# An antibody Fv against the molybdopterin synthase sulfur carrier subunit

The target was the molybdopterin synthase sulfur carrier subunit from Pseudomonadota, a small protein involved in making the molybdenum cofactor.

Target sequence: MSIKVKFFASLTDLVGMKEIDVEFESQLNVINVWQSVCGTAQMPVGCLYAINHDYCEPDQLLKDGDEVAYFPPLTGG

Starting Fv: VH: DVHLQESGPGLVKPSQSLSLTCYVTGYSIDDDYFSTWIRQFPGNKLEWMGYIIFEGYTGYNPSLKNRISITRDTSKNQFFLKLNSVTAEDTASYYCAATDVSSDEPKEYWGQGTTLTVSS VL: QIVLTQSPAIMSASPGEKVTLTCSASSTVNSDFLYWYQQKPGSSPKLWIYSASNLASGVPARFSGSGSGTSYSLTISSLEAEDGASYFCHQFLGYNFTFGGGTKLEIK

Backbone model:
Amino acid sequence: MSIKVKFFASLTDLVGMKEIDVEFESQLNVINVWQSVCGTAQMPVGCLYAINHDYCEPDQLLKDGDEVAYFPPLTGG
Amino acid sequence: DVHLQESGPGLVKPSQSLSLTCYVTGYSIDDDYFSTWIRQFPGNKLEWMGYIIFEGYTGYNPSLKNRISITRDTSKNQFFLKLNSVTAEDTASYYCAATDVSSDEPKEYWGQGTTLTVSS
Amino acid sequence: QIVLTQSPAIMSASPGEKVTLTCSASSTVNSDFLYWYQQKPGSSPKLWIYSASNLASGVPARFSGSGSGTSYSLTISSLEAEDGASYFCHQFLGYNFTFGGGTKLEIK
Repeated sequence: MSIKVKFFASLTDLVGMKEIDVEFESQLNVINVWQSVCGTAQMPVGCLYAINHDYCEPDQLLKDGDEVAYFPPLTGG
Repeated sequence: DVHLQESGPGLVKPSQSLSLTCYVTGYSIDDDYFSTWIRQFPGNKLEWMGYIIFEGYTGYNPSLKNRISITRDTSKNQFFLKLNSVTAEDTASYYCAATDVSSDEPKEYWGQGTTLTVSS
Repeated sequence: QIVLTQSPAIMSASPGEKVTLTCSASSTVNSDFLYWYQQKPGSSPKLWIYSASNLASGVPARFSGSGSGTSYSLTISSLEAEDGASYFCHQFLGYNFTFGGGTKLEIK
């Protein structure tokens, strides 16, 4: 009944944590998981994310037991 | 000091796979660094290919997603590029690179590049 | 996919001249994620300007960057012989990571 949420690199300083478990609900996606965990901290523009170690679209629906990860933006190299 | 070096076969036949290794010293690929592959075509066009980071998370250029695989071996501090079903259009110089994202100012380290030619 | 257009592909100028290189985007990009790279023959690209206007470490003060939305530029206030290189703009918004085609700056 949970989603594992992870933050990497500078995002851990922004959010104040490296990981947290979130209760699964239908209609969760990368955007509203961030909102439920991070409160007033806004997701940085260009922030990257993945579901179960795979690239995902921001509106992709989660399944119970999924892992969501957030990363800071990459540069060209 | 950070150093990256590409290594590969130089020549690959069409329809086969190309495989490259990036040898890394000066940081651990498990650290707060993004490990990336970029290629530069004849005529100087640059194309971002993909990354592997942290606990093995990957992201790929959508134009390559069906053919690309990026992996790593943390015990050897190496990461790898595999590109399947190559054609002459995959002839390019291939770079591995690392980006240190631990601070606000990005620091980038690039390998010297290695040329891969796809030819019969 | 956002297309970054740099024209002309080749530009020539003399030492001491002011040079402006342009980068046009097919749709709005975020200036925080608009970078410029310098590449000399036989070398890999080097990050030159980050977030549209911030000079990377070691970049001479004669360089500057500006722009927003779909129009960005790199300016050299007084060209030096060592500035001959190819310059690329790059943007990375989401998974839409693209490079411009580059401008080769030749010193006369």

The site comprised a sheet face around F8, L48, A69 and F71, neighbouring loops, and the C-terminal tail from P72 to G77. Numbering is sequential along each chain. Binder residues are labelled heavy or light, and unlabelled residues are the target's. Nothing was measured: all structures and effects on binding were computed.

## Heavy Y51S

With heavy Y51S applied, predicted binding stayed about flat. The CDR-H2 tyrosine had rested against L48 and L74, whereas serine only grazed L74. New contacts elsewhere, including heavy F34 against P73, may have offset the loss. The starting design was retained.

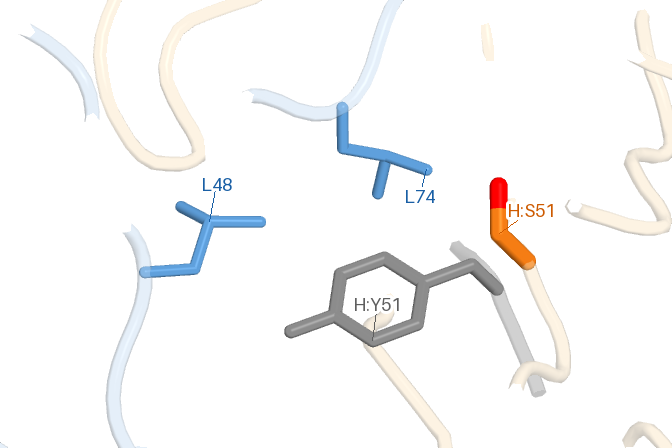
Heavy Y51S beside L48 and L74, with the old side chain gray, the new one orange and target residues blue. These views use one predicted model apiece and draw its polar contacts as dashes; the text goes by what most predictions agree on, which may be fewer bonds.

## Heavy S102D and light G94H

Relative to the start, heavy S102D with light G94H strengthened the predicted association. In CDR-H3, aspartate hydrogen-bonded to the S10 backbone, where serine had made no lasting contact. The CDR-L3 histidine found no steady partner, so aspartate was the likelier contributor, though neither was tested alone. This mutant became the best design so far.

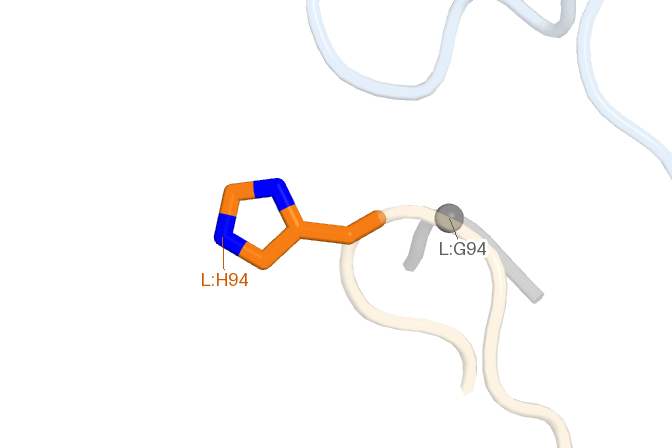
Light G94H, with no target residue near enough to draw.

## Heavy Y51A and heavy D102S

Carrying heavy Y51A and D102S, the binder was predicted to attach less firmly. Alanine gave up the tyrosine's packing against L48, F71 and L74, and serine lost the S10 bond. Since shortening heavy Y51 had been tolerated earlier, the missing aspartate seemed the likelier cause. Neither swap was kept.

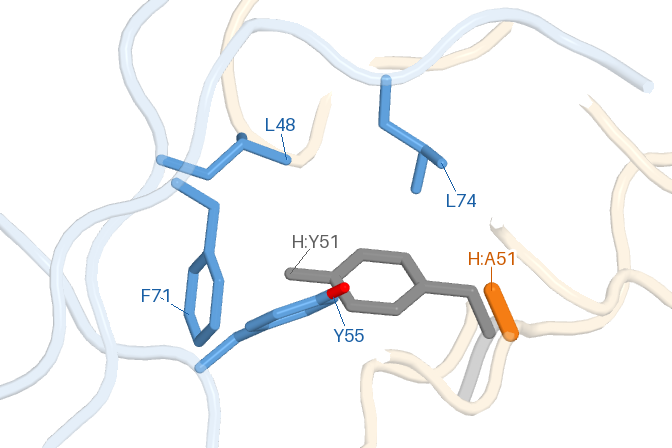
Heavy Y51A beside L48, Y55, F71 and L74.

## Light Y35N and light H94R

With light Y35N and H94R, modelled binding weakened. Arginine gained hydrogen bonds to Y49 and the C47 backbone, but asparagine scarcely reached T75, which the CDR-L1 tyrosine had packed against. Heavy P106 and heavy E108 also lost tail contacts, suggesting that a looser hold there outweighed the new bonds. Both swaps were dropped.

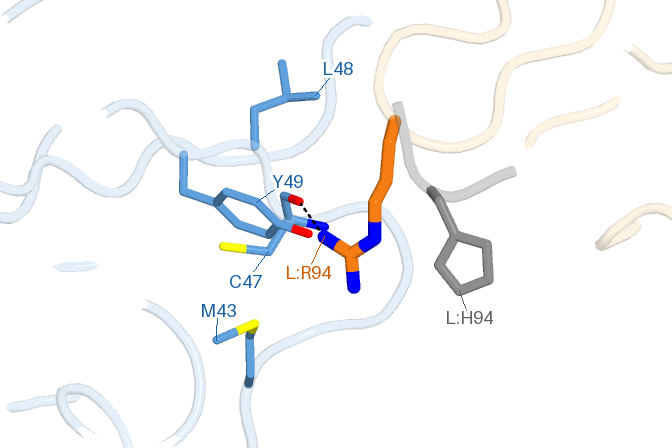
Light H94R beside M43, C47, L48 and Y49.

## Heavy Y57W, heavy T58S and heavy G59R

When heavy Y57W, T58S and G59R were applied, predicted binding fell sharply. The mutant could not be placed reliably and was discarded. Heavy Y57 had lain against F8, H53, A69 and F71 while hydrogen-bonding to E67, and heavy T58 had paired with the H53 and Y55 backbone. Bulkier residues may have disrupted this CDR-H2 fit, but no single swap could be blamed.

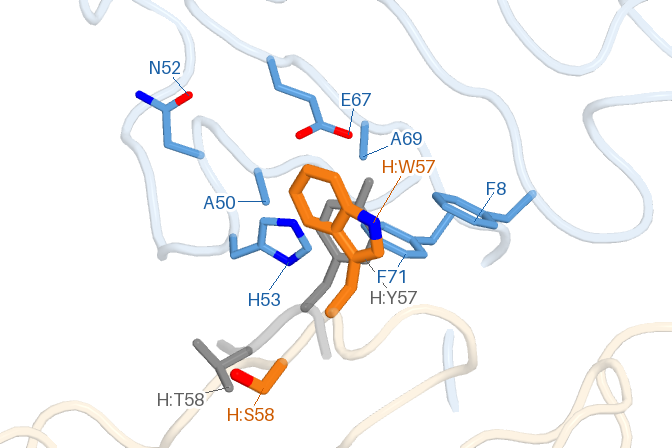
Heavy Y57W and T58S near F8, H53, E67, A69 and F71.

## Light F92H

Relative to the best design so far, light F92H strengthened the computed association and was carried forward. The CDR-L3 phenylalanine had only brushed P73 and L74. Histidine hydrogen-bonded to the L74 backbone and packed against T75. A polar ring probably suited the tail's exposed peptide groups, to which phenylalanine could offer no hydrogen bond.

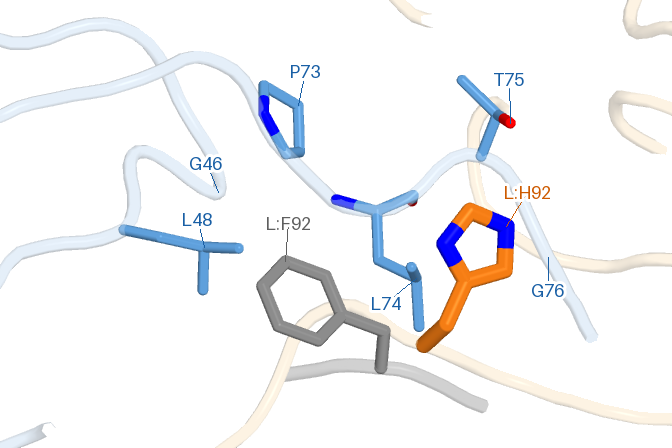
Light F92H beside P73, L74, T75 and G76.

## Heavy F54W and heavy E108D

Carrying heavy F54W and E108D, the Fv was expected to attach less firmly. Tryptophan kept the phenylalanine's contacts with F8 and F71 but lost A9. Aspartate, one methylene shorter than glutamate, lost the packing on G76 and the bond to the G77 backbone. Either loss could have mattered, and neither swap was kept.

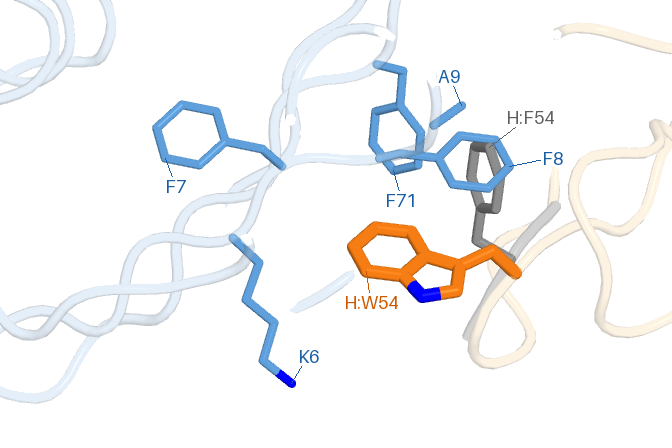
Heavy F54W beside F8, A9 and F71.

## Heavy Y57R and light Y95D

With heavy Y57R and light Y95D, predicted binding weakened greatly, leaving no trustworthy pose. The swaps replaced rings with charges at the patch around F8 and F71 and beside Y55. Arginine could in principle pair with E67, but probably fitted the flat, nonpolar surface poorly. The mutant was set aside.

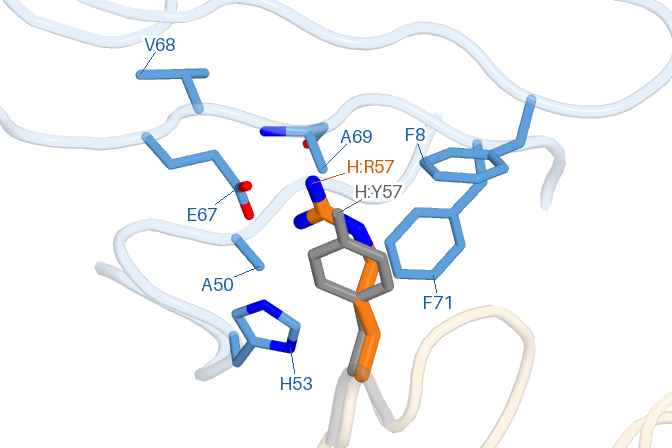
Heavy Y57R laid onto the earlier design's pose, near F8, H53, E67 and F71.

## Heavy T99V and light N30D

Once heavy T99V and light N30D were applied, predicted binding went up. Threonine had only skimmed the tail, whereas valine, with a methyl in place of the hydroxyl, packed against L74, T75 and G76. Light residue 30 merely grazed V45 either way, making valine the more plausible source of the gain. Both swaps were kept.

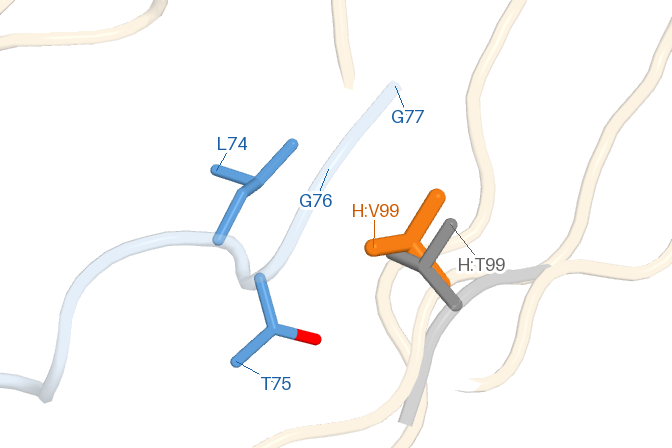
Heavy T99V beside L74, T75, G76 and G77.

## Heavy V99T and heavy D102S

Relative to the best design so far, heavy V99T with D102S greatly weakened the predicted association. Threonine retained only the L74 contact, and serine lost the aspartate's hydrogen bonds to S10 and its packing on S10 and P72. The rejected double reversion supported the value of these CDR-H3 residues without separating them.

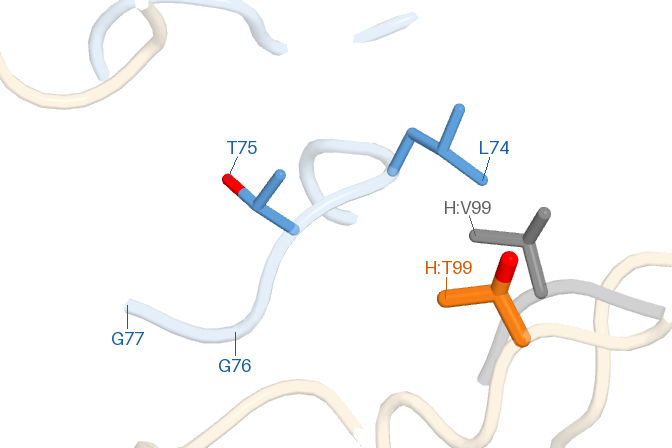
Heavy V99T beside L74, T75, G76 and G77.

## Heavy F54Y, light F33A and light H94K

Carrying heavy F54Y, light F33A and light H94K, the mutant was predicted to attach far less firmly and was dropped. Tyrosine preserved the contacts with F8, A9 and F71, and lysine, like histidine, made little contact. Alanine lost the ring's packing against V45, G46 and P73. That loss may have driven the accompanying shift in pose, in which heavy F34 left L48, F71 and P73.

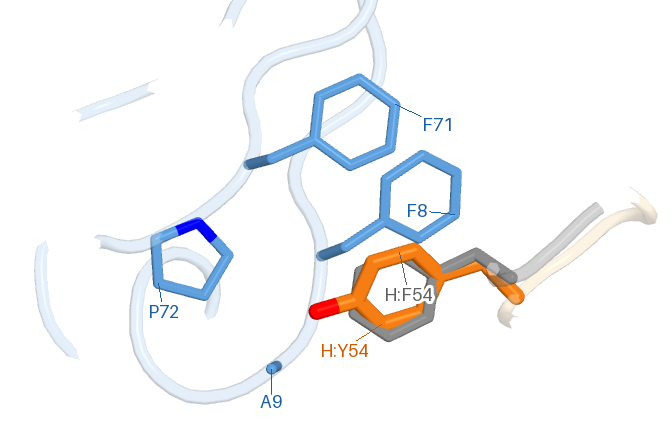
Heavy F54Y beside F8, A9, F71 and P72.

## Heavy G56Q and light F33K

With heavy G56Q and light F33K, computed binding weakened sharply and no dependable pose emerged. Lysine replaced the ring that had covered V45, G46 and P73, while glutamine added bulk to CDR-H2 near H53. Either a charge on a nonpolar patch or a strained loop could have been responsible. Neither swap was retained.

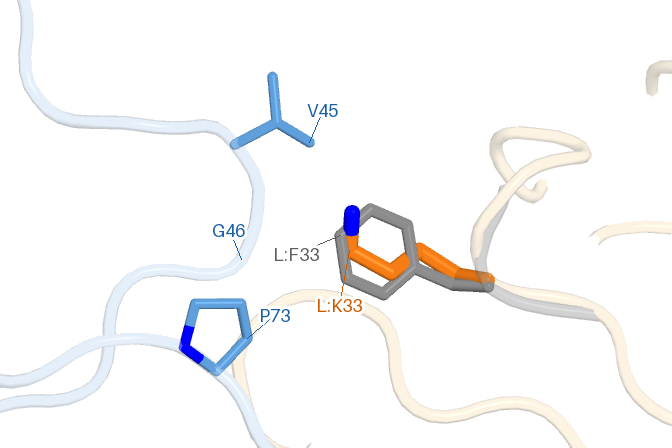
Light F33K laid onto the earlier design's pose, beside V45, G46 and P73.

## Heavy F34W

When heavy F34W was applied, predicted binding dropped steeply. The CDR-H1 phenylalanine had nestled among L48, F71, P73 and L74, but tryptophan held only the two leucines. Heavy Y51 and heavy F54 lost contacts too, suggesting that the larger ring disturbed a tight cluster. Phenylalanine stayed.

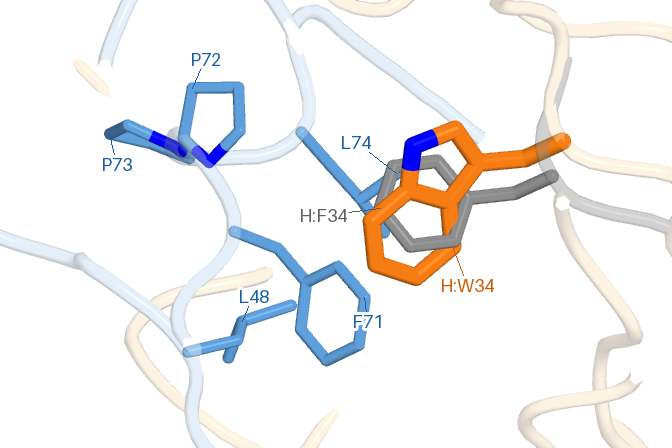
Heavy F34W among L48, F71, P72, P73 and L74.

## Heavy V101T, light L34F and light Y95G

Relative to the best design so far, heavy V101T with light L34F and Y95G strengthened the modelled association. Threonine kept valine's packing on P72 and added hydrogen bonds to the P72 and P73 backbone, while heavy D102 and heavy S103 gained bonds to T75. Light residue 34 had no steady contact either way, and glycine gave up the packing on Y55. The new bonds plausibly explained the gain, though no swap was isolated. All three were kept.

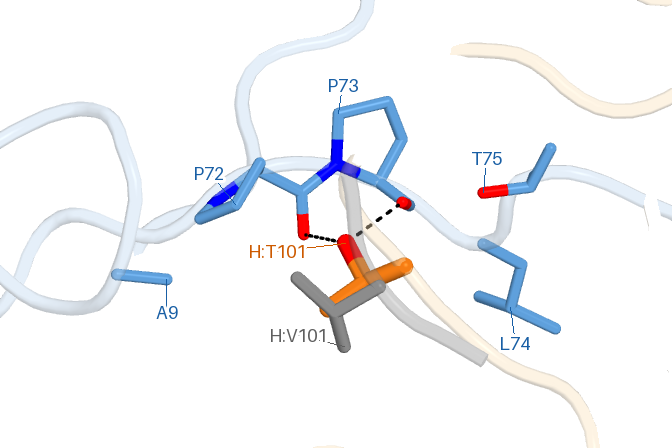
Heavy V101T beside P72, P73, L74 and T75.

## Heavy E55G, heavy P106S and light H94G

Carrying heavy E55G, heavy P106S and light H94G, the binder was predicted to attach far less firmly, with no credible pose. Glutamate had formed a salt bridge with K6, and proline had rested on T75 and G76. Histidine had by then engaged G46, C47 and Y55. With three regions altered at once, the cause remained open, and the mutant was discarded.

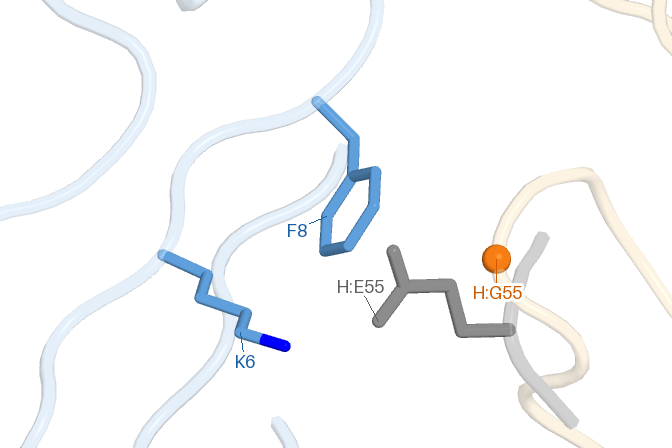
Heavy E55G beside K6 and F8.

## Heavy S35N and heavy D104P

With heavy S35N and D104P, predicted binding held roughly steady. Neither position, in CDR-H1 and CDR-H3 respectively, had a lasting target contact before or after, which probably explained the indifference. The best design so far was unchanged.

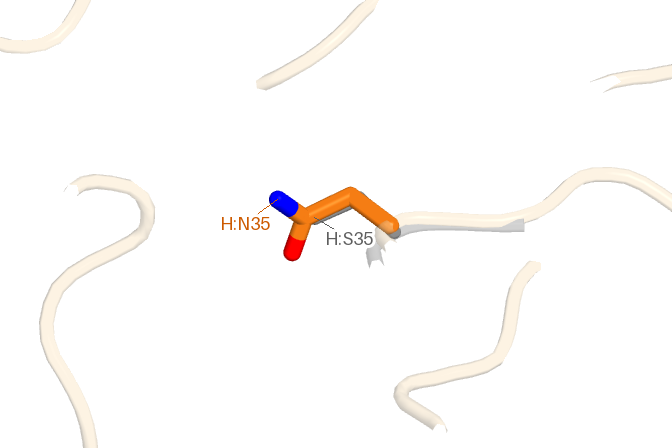
Heavy S35N, with no target residue near enough to draw.

## The resulting design

The overall best carried heavy T99V, V101T and S102D with light N30D, L34F, F92H, G94H and Y95G. It was predicted to bind far better than the start, through a confidently modelled interface.

Final Fv: VH: DVHLQESGPGLVKPSQSLSLTCYVTGYSIDDDYFSTWIRQFPGNKLEWMGYIIFEGYTGYNPSLKNRISITRDTSKNQFFLKLNSVTAEDTASYYCAAVDTDSDEPKEYWGQGTTLTVSS VL: QIVLTQSPAIMSASPGEKVTLTCSASSTVDSDFFYWYQQKPGSSPKLWIYSASNLASGVPARFSGSGSGTSYSLTISSLEAEDGASYFCHQHLHGNFTFGGGTKLEIK

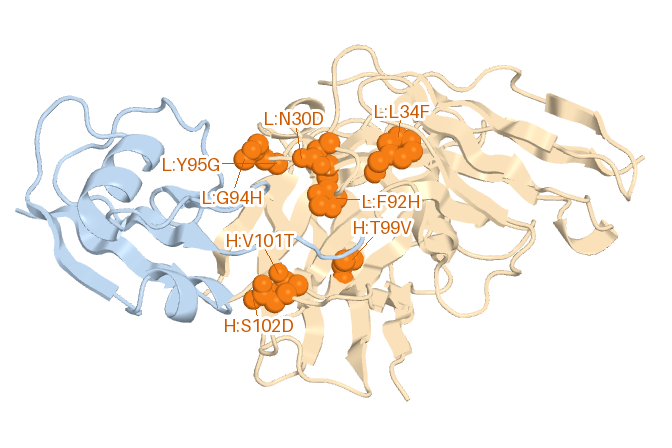
The final complex, with the target pale blue, the binder pale orange and side chains changed from the start as orange spheres.

## What this target wants from a binder

The predictions favored aromatic cover on the nonpolar surface: heavy F34 among L48, F71, P73 and L74, heavy F54 and heavy Y57 over F8 and F71, and light F33 against V45, G46 and P73. Along the tail, they favored polar side chains that reach the backbone, namely light H92, light Y35, heavy T101 and heavy E108, with heavy V99 providing compact packing. At the rim, the favored design had acids facing S10 and K6, at heavy D102 and heavy E55.

The predictions argued against enlarging heavy F34, crowding heavy positions 56 to 59, replacing light F33 or heavy Y57, and shortening the side chains that hold the tail. Heavy Y51 and light Y95 appeared more dispensable. Only heavy Y51S, heavy F34W and light F92H were tested alone, so the other preferences remain inferences from grouped swaps.